Q: The target is a ketoreductase (KR) domain-containing protein from sordariomyceta: MASRVWHITGANKGLGLELALKALKEGDRVIAAVRSPDKAPSALKNDNAKILKFDLSWSQDGINEYAKKAFDAFGTVDVLVNNAGYAYMGAIEESEDAAVKEQFDANVFAMLRVIRAFLPQMRDQGHGLIMNLSSVGGFSSFATNGIYCATKFAVEGITQALASEYEAIWKSTDFKE

The starting design is a 71-residue minibinder: MSLKELRESISKKIDDFYKQPDIDEKDIVDLIFEIADEVDKYRKEAKKEGKKSNIEAYSIDIYVLLLKLKQ

Predicted starting complex, target first:
């Protein structure tokens, strides 16, 4: 009944696309954040969907400017789904620093940049739901998954801290009123 | 429902979800919508009572889909 606005990273395939299509079927609206809008599935070409170019590697300033466009698309973002990312596969002792850094940048640091960009306007609108997922797209081998698991522990810890910090800020604001 | 009760309910949903055999992408999509619906219900009830809502954040590990495909 009430229409929600979903912002979904990695919405061009896999779980992100499935989530976007279900949201549209349920009468919600979707901001589909994709690397290549021109290559986005035709199923996302819908009056209730806005396809926006988004890249996990963008700087904080770049993602801040992007967030302004995302909120302008439908006037709100009710659900932020951090789905983009990948699972590094390899033995820990054989891992290269550059590959590990890229895994953490995609699954942890980029997610933080997105949250920092979206959270101020969610705070101003007085509500929001942040759902942090990890993408399994793009890998083809059997799991040696320690580096990926480490990124999920980081995501879990960040998510718990964020919820606690926002609750404290919210209560402080209420007391001043 | 209190904010504590909401968070406990959602945490239980997530914990119980991973106890299921044969989880697929549709099951994850359904879980995500169940969480969103429950948060929306809480927000609407809080608004009717003149209470402010909150920003909620949850982590969902979808790696289980990969592990099952390798079996």
């Amino acid at each position: 009944m009430a229409s929600r606005v979903w912002h979904i990273t990695g919405a061009n395939k896999g779980l992100g696309l499935e989530l976007a299509l279900k949201a549209l079927k349920e009468g919600d609206r979707v901001i589909a954040a994709v690397r290549s809008p021109d290559k986005a599935p035709s199923a996302l070409k819908n009056d209730n969907a806005k396809i926006l170019k988004f890249d996990l590697s963008w700087s904080q300033d770049g993602i801040n400017e992007y967030a302004k466009k995302a909120f302008d698309a439908f006037g709100t973002v009710d659900v932020l789904v951090n789905n983009a990312g990948y699972a590094y596969m390899g033995a820990i002792e054989e891992s290269e620093d550059a590959a590990v850094k890229e895994q953490f940048d995609a699954n942890v640091f980029a997610m933080l940049r997105v949250i920092r960009a979206f959270l101020p306007q969610m705070r101003d609108q007085g509500h929001g739901l942040i759902m942090n997922l990890s993408s399994v797209g793009g890998f083809s081998s059997f799991a040696t998954n320690g580096i990926y698991c480490a990124t999920k522990f980081a995501v879990e810890g960040i998510t718990q801290a964020l919820a606690s910090e926002y609750e404290a800020i919210w209560k402080s604001t209420d007391f001043k009123e | 429902m209190s904010l504590k009760e909401l968070r406990e309910s959602i945490s239980k949903k997530i914990d119980d979800f991973y106890k299921q055999p044969d989880i697929d992408e549709k099951d994850i999509v359904d879980l995500i919508f169940e969480i969103a619906d429950e948060v929306d219900k809480y927000r609407k009830e809080a608004k009717k009572e003149g209470k402010k809502s909150n920003i909620e954040a949850y982590s969902i590990d979808i790696y289980v889909l990969l592990l099952k495909l390798k079996q």

How does it sit?

A: Its second helix covers target Trp6, Leu19 and Met131, its strand pairs with the target's Gly128 to Asn132, and its third helix reaches target Phe139 and Tyr148. All structures and binding changes here are computed predictions, not observations.

Q: The first trial makes E25R, I28A and I32H in the binder. Glu25 and Ile28 touch target Leu15; Ile32 touches target Trp6, Leu19, Met131 and Leu133.

A: The result is a poorer predicted binder. Arg25 pairs with target Glu18, but Ala28 only grazes Leu15 and His32 loses Trp6 and Leu133. The salt bridge probably cannot repay the lost hydrophobic packing.

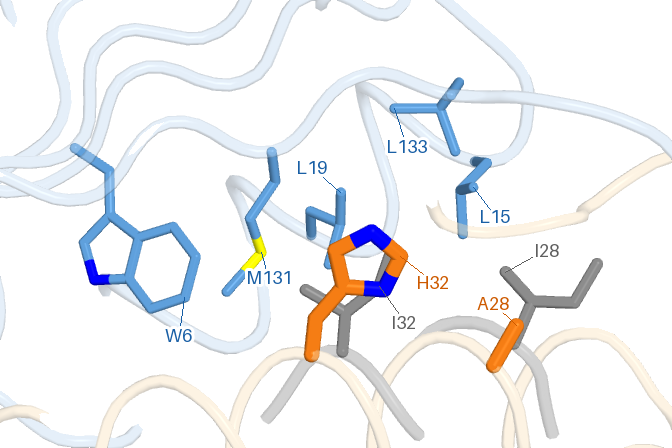
I32H and I28A near target Trp6, Leu15 and Leu19, with old side chains gray, new ones orange and target residues blue. Throughout, dashed lines are the polar contacts of just the one model drawn; the text follows the consensus of the predictions, so the two can differ.

Q: Next come R7K, A57P and L66H. Arg7 pairs with target Glu167, Ala57 grazes Ile130, and Leu66 touches Phe139.

A: A predicted loss, with a shifted pose. Lys7 keeps the salt bridge, but Pro57 and His66 find no steady partner. Proline, lacking an amide hydrogen, probably suits the strand badly.

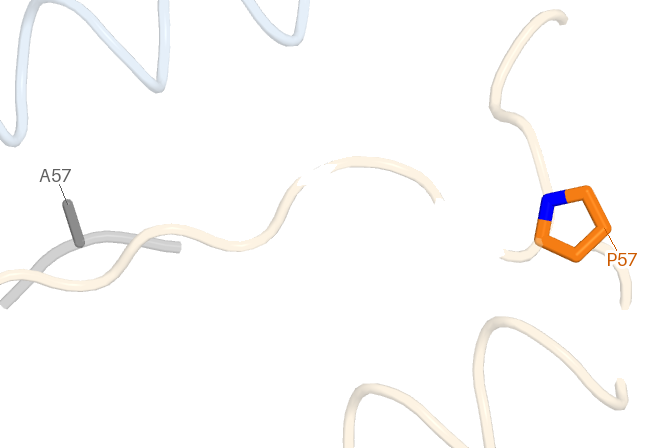
A57P, with the old binder overlaid on the new pose.

Q: What about I32K, F33L and L66I? Ile32 and Phe33 share target Trp6 and Leu19, while Leu66 meets Phe139.

A: The predicted loss is large, and the binder shifts. Lys32 loses target Trp6, Leu33 loses Leu19, and Ile66 leaves Phe139. A charge amid hydrophobic residues is a plausible cost.

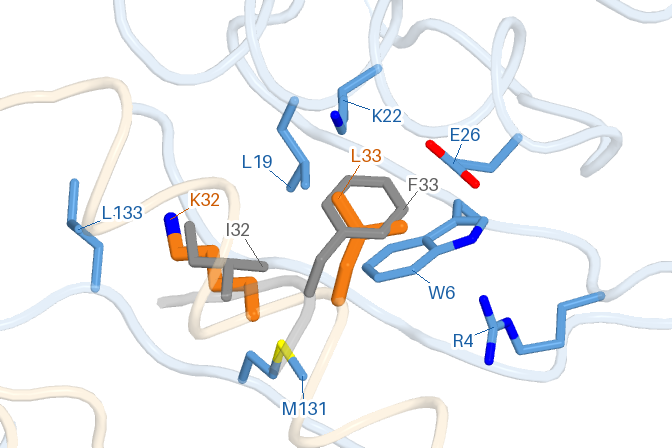
I32K and F33L near target Trp6, Leu19 and Met131.

Q: And L3Y, A57I, L66F and K70F? Leu3 has no steady contact, Ala57 grazes target Ile130, Leu66 touches Phe139, and Lys70 lies against Ser141 to Ala143.

A: This better predicted binder becomes the template. Ile57 packs against target Ile130, Leu162, Ala163 and Tyr166. Tyr3 reaches Trp170, Phe66 meets Asn145 and Tyr148, and Phe70 meets Met89. Added hydrophobic burial probably helps, though no mutation can be credited alone.

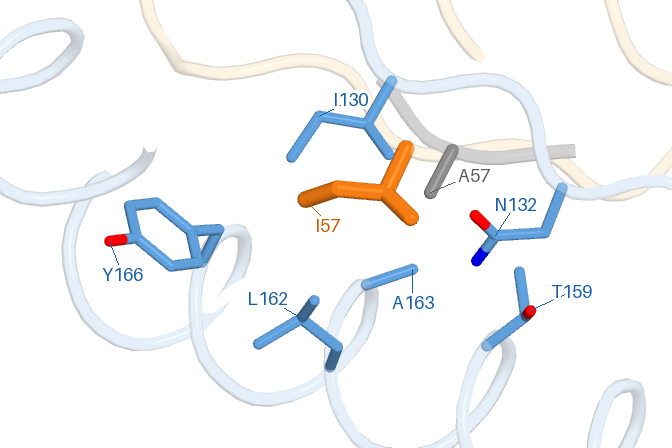
A57I among target Ile130, Leu162, Ala163 and Tyr166.

Q: On that template, how do K52E, I55R and D61V fare? Lys52 touches target Gly126, Ile55 nestles among Met122, Arg123 and Tyr166, and Asp61 hydrogen-bonds to the backbone of Val136 and Gly137.

A: They bring a predicted loss and a shift. Glu52 and Arg55 have no steady contacts, and Val61 moves to target Thr159. Ile55's niche probably prefers an uncharged occupant.

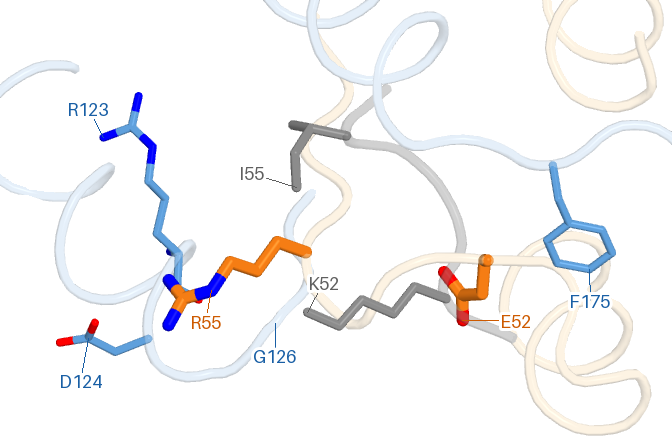
I55R and K52E near target Arg123 and Gly126, with the old binder overlaid on the new pose.

Q: Take I32H, N54L, I62L and F70Y. Ile32 touches target Trp6, Asn54 and Ile62 hydrogen-bond to the backbones of Tyr166 and Ser134 respectively, and Phe70 touches Met89.

A: This is a poorer predicted binder. Leu62 adds packing against target Leu15 and Leu133, but His32 loses Trp6, Leu54 drops the hydrogen bond, and Tyr70 only skims Met89. Those losses seem to dominate.

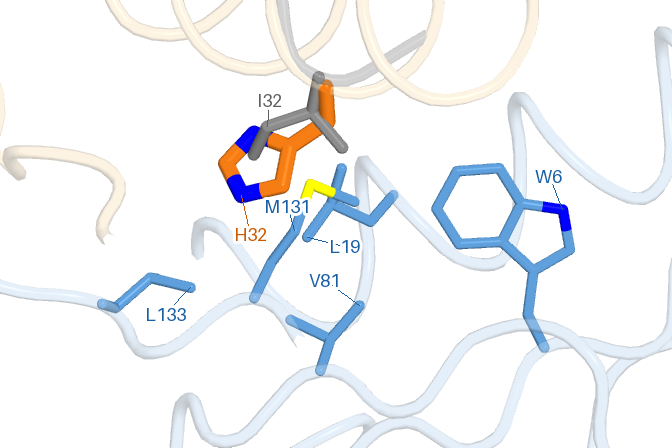
I32H near target Trp6, Leu19 and Met131.

Q: Now R7V, V29I, N54Y and I60E. Arg7 grazes target Ala163, Val29 touches Leu19 and Lys22, Asn54 bonds to Tyr166, and Ile60 covers Met131 and Leu133.

A: A large predicted loss follows, in a different pose. Ile29 adds target Leu15 and Glu18, but the other three lack steady contacts. A carboxylate facing hydrophobic residues may disrupt the strand pairing.

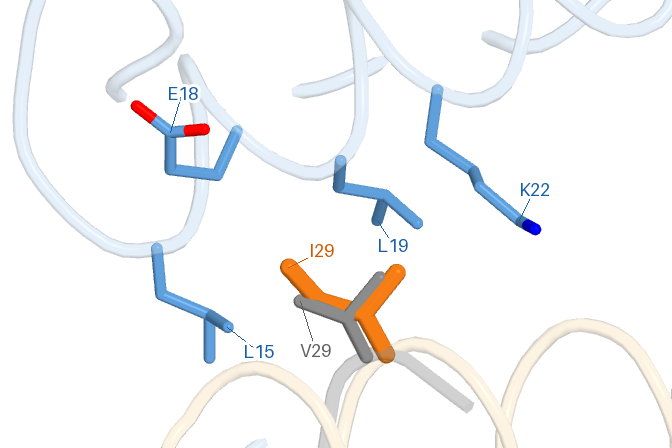
V29I beside target Leu15, Glu18, Leu19 and Lys22.

Q: What of R7L, I32N, I55D and I60M? Arg7 skims target Ala163, and the isoleucines contact Trp6, Met122 and Leu133, respectively.

A: The design is a far poorer predicted binder and sits differently. Leu7 and Asp55 lack steady partners, Asn32 loses target Trp6, and Met60 lands on Arg123 and Tyr166. Changing three hydrophobic anchors together probably unseats it.

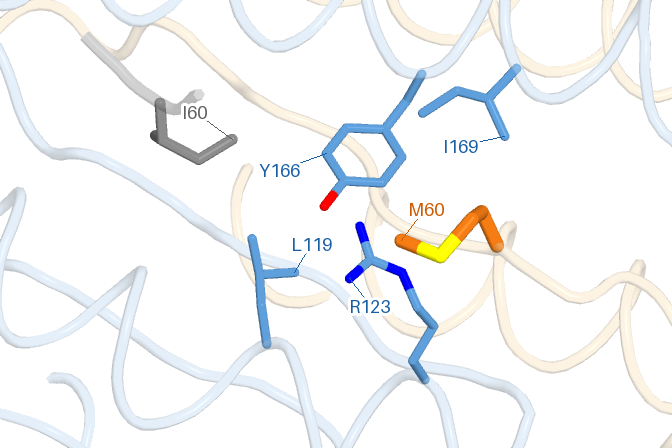
I60M near target Arg123 and Tyr166, with the old binder overlaid on the new pose.

Q: Consider I32L, I55T and Y63Q. Ile32 touches target Trp6, Ile55 touches Met122 and Tyr166, and Tyr63 touches Ser135 and Gly137.

A: They give a predicted loss, with some displacement. Even Leu32 misses target Trp6, hinting that shape matters alongside hydrophobicity. Thr55 only brushes Arg123 and Gly126, and Gln63 grazes Val136.

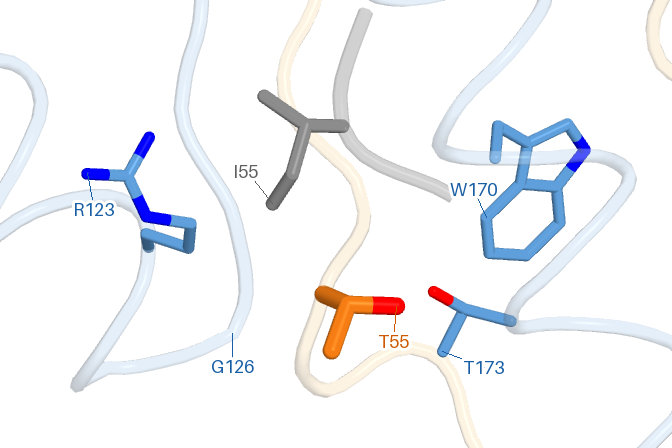
I55T near target Arg123 and Gly126, with the old binder overlaid on the new pose.

Q: And R7E, E25Q and F33M? Arg7 grazes target Ala163, Glu25 touches Leu15 near the like-charged Glu18, and Phe33 covers Trp6, Leu19, Lys22 and Ala23.

A: Predicted binding is essentially unchanged, so the template stays. Glu7 has no steady contact, Gln25 hydrogen-bonds to target Glu18, and Met33 keeps all of phenylalanine's partners. A long hydrophobic side chain apparently suffices there.

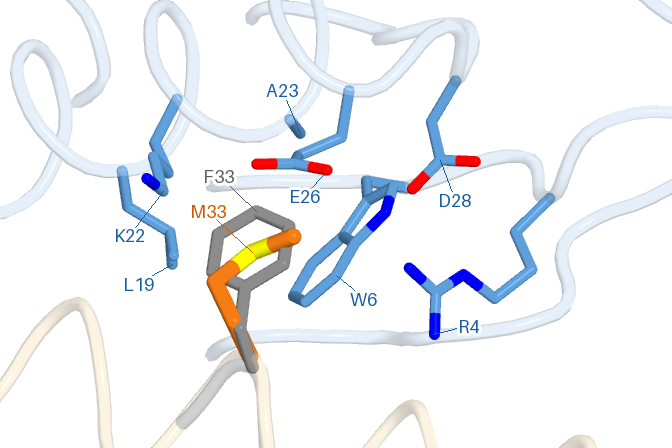
F33M near target Trp6, Leu19, Lys22 and Ala23.

Q: Next are E56V, I62L and F66Y. Glu56 pairs with the target strand and touches Leu129, Ile62 bonds to Ser134's backbone, and Phe66 touches Asn145 and Tyr148.

A: A predicted gain makes this the new template. Val56 keeps the same contacts, and valine favors strands. Leu62 packs against target Leu15 and Leu133, Tyr66 meets Phe139, and binder Asp61 gains a salt bridge with target Lys152. Any of these may contribute.

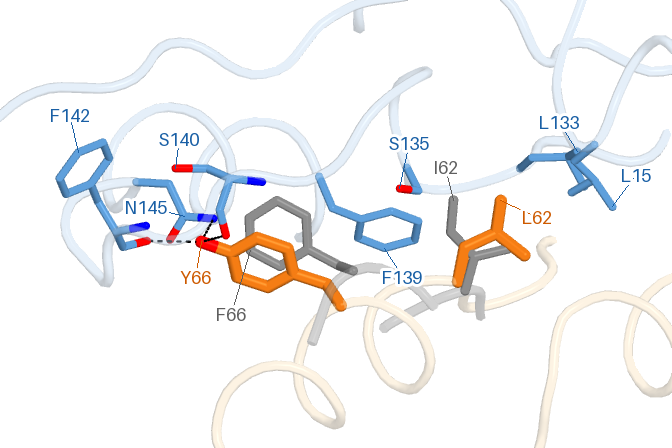
I62L and F66Y near target Leu15, Leu133 and Phe139.

Q: How about I28V, S53T and S59L? Ile28 touches target Leu15, Ser53 bonds to Gly126, and Ser59 hydrogen-bonds to Glu156.

A: They make a poorer predicted binder. Val28 and Thr53 keep their partners. Leu59 packs against target Val155, Glu156 and Thr159 but cannot form serine's hydrogen bond, a possible cause.

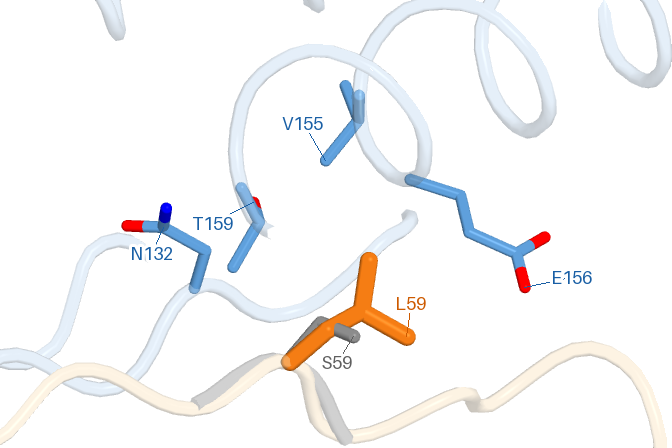
S59L near target Asn132, Val155, Glu156 and Thr159.

Q: Then Y3A, K51Y, I57M and D61E? Tyr3 touches target Glu167 and Trp170, Lys51 touches Glu177, Ile57 lies between Ile130 and Tyr166, and Asp61 pairs with Lys152.

A: The pose shifts, with a large predicted loss. Ala3 keeps only target Trp170, Tyr51 moves to Phe175, Met57 loses Ala163 and Tyr166, and Glu61 trades the salt bridge for Phe139. Several setbacks probably add up.

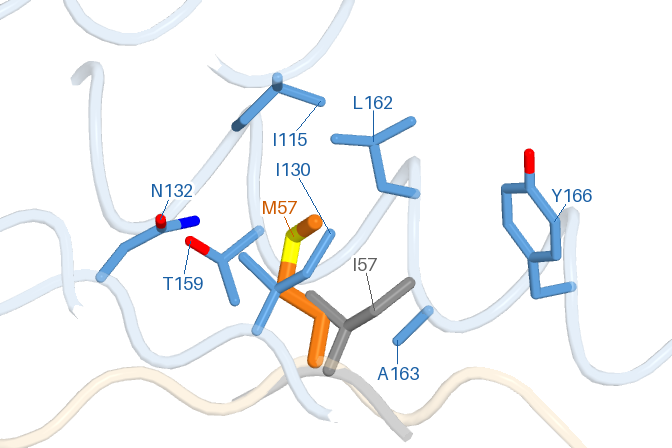
I57M among target Ile130, Leu162, Ala163 and Tyr166.

Q: What happens with E25M, A46Q and I55P? Glu25 bonds to target Leu15's backbone, Ala46 has no steady contact, and Ile55 touches Met122 and Tyr166.

A: There is a predicted loss as the binder shifts. Met25 spreads onto target Gly14 and Phe139, while Gln46 and Pro55 have no steady partner. Vacating Ile55's niche again looks costly.

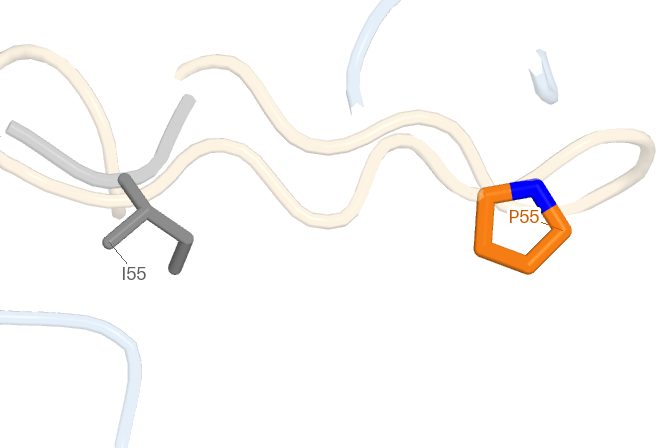
I55P, with the old binder overlaid on the new pose.

Q: Take I32H, N54L and I60V. Ile32 touches target Trp6 and Leu133, Asn54 bonds to Tyr166, and Ile60 also touches Leu133.

A: This is a much poorer predicted binder. His32 loses both those partners, Leu54 retains only target Trp170, and Val60 stays paired but leaves Leu133. Thinner hydrophobic packing is a likely reason.

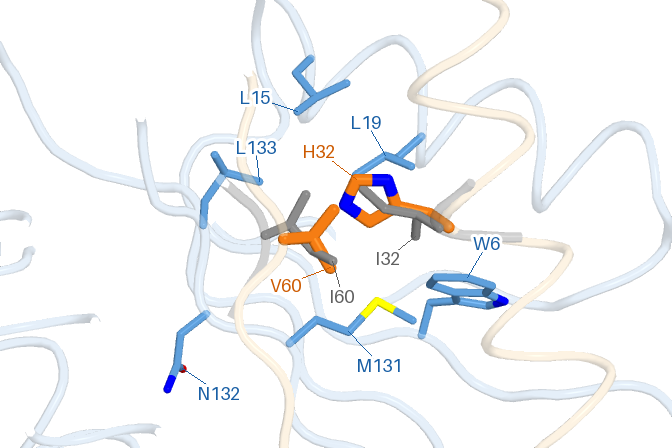
I32H and I60V near target Trp6, Met131 and Leu133.

Q: And I32H and N54L with S53T instead? Ile32 and Asn54 start as before, and Ser53 bonds to target Gly126.

A: Again the predicted loss is large, now with a shift. Thr53 adds backbone bonds and Leu54 reaches target Leu119 and Met122, but binder Ile55 loses Met122 and His32 misses Trp6. The rearranged loop apparently cannot compensate.

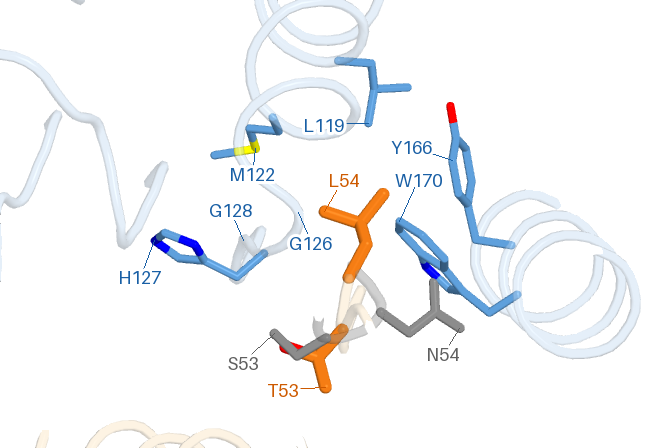
N54L and S53T near target Met122, Gly126 and Tyr166.

Q: Now F33A, K44M and I57E. Phe33 covers target Trp6 and Leu19, Lys44 grazes Met1 and Ala2, and Ile57 contacts Ile130, Leu162, Ala163 and Tyr166.

A: They yield a far poorer predicted binder. Ala33 keeps only target Lys22, Met44 has no steady contact, and Glu57 places a charge against Ile130 and Leu162. Both hydrophobic patches probably suffer.

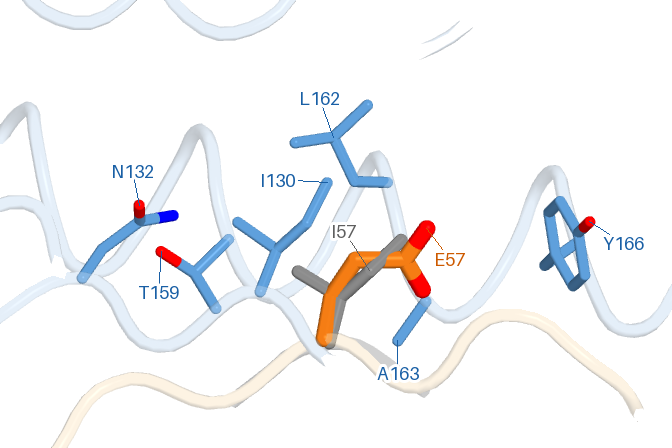
I57E among target Ile130, Leu162 and Tyr166.

Q: What about R43N, A46Q, N54L and Y66L? Arg43 binds target Asp78 and His127, Ala46 has no steady partner, Asn54 bonds to Tyr166, and Tyr66 touches Phe139.

A: A predicted loss. Leu66 keeps target Phe139 and adds Tyr148, and Gln46 stays free. Asn43 loses the salt bridge and Leu54 the hydrogen bond, which may explain it.

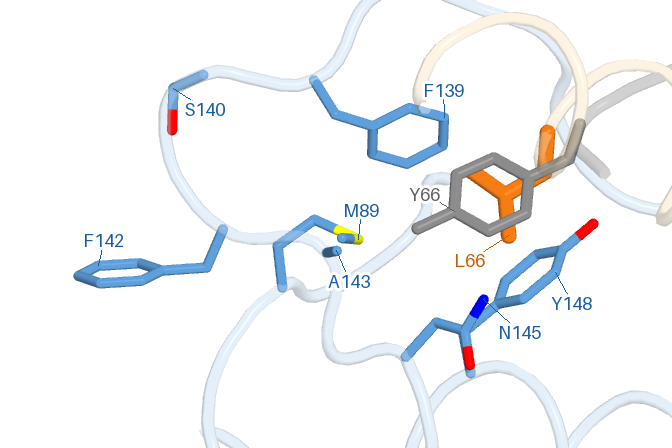
Y66L near target Phe139 and Tyr148.

Q: Which design is best overall?

A: The template carrying L3Y, E56V, A57I, I62L, L66Y and K70F, a better predicted binder than the start: MSYKELRESISKKIDDFYKQPDIDEKDIVDLIFEIADEVDKYRKEAKKEGKKSNIVIYSIDLYVLYLKLFQ

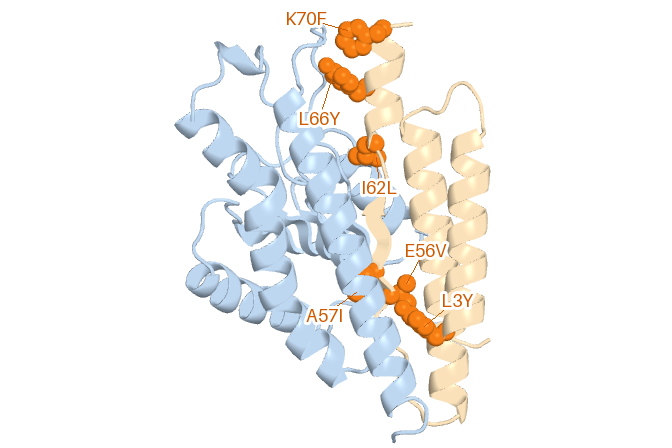
The final complex, with the target pale blue, the binder pale orange and side chains changed from the start as orange spheres.

Q: What does this target want from a binder?

A: The predictions favor a paired strand flanked by hydrophobic packing, though no mutation is tested alone. Binder Ile32 and phenylalanine or methionine at 33 cover target Trp6 and Leu19. Binder Ile55 and Ile57 fill niches beside target Tyr166, while Ile60 and Leu62 cover target Leu133. Aromatics at binder positions 3, 66 and 70 reach target Trp170, Phe139 and Phe142.

They also favor keeping the polar links from binder Arg43, Asn54, Ser59 and Asp61 to target Asp78, Tyr166, Glu156 and Lys152, respectively. They argue against charged or polar side chains at binder positions 32, 55, 57 and 60, shrinking Phe33, and proline in or beside the strand.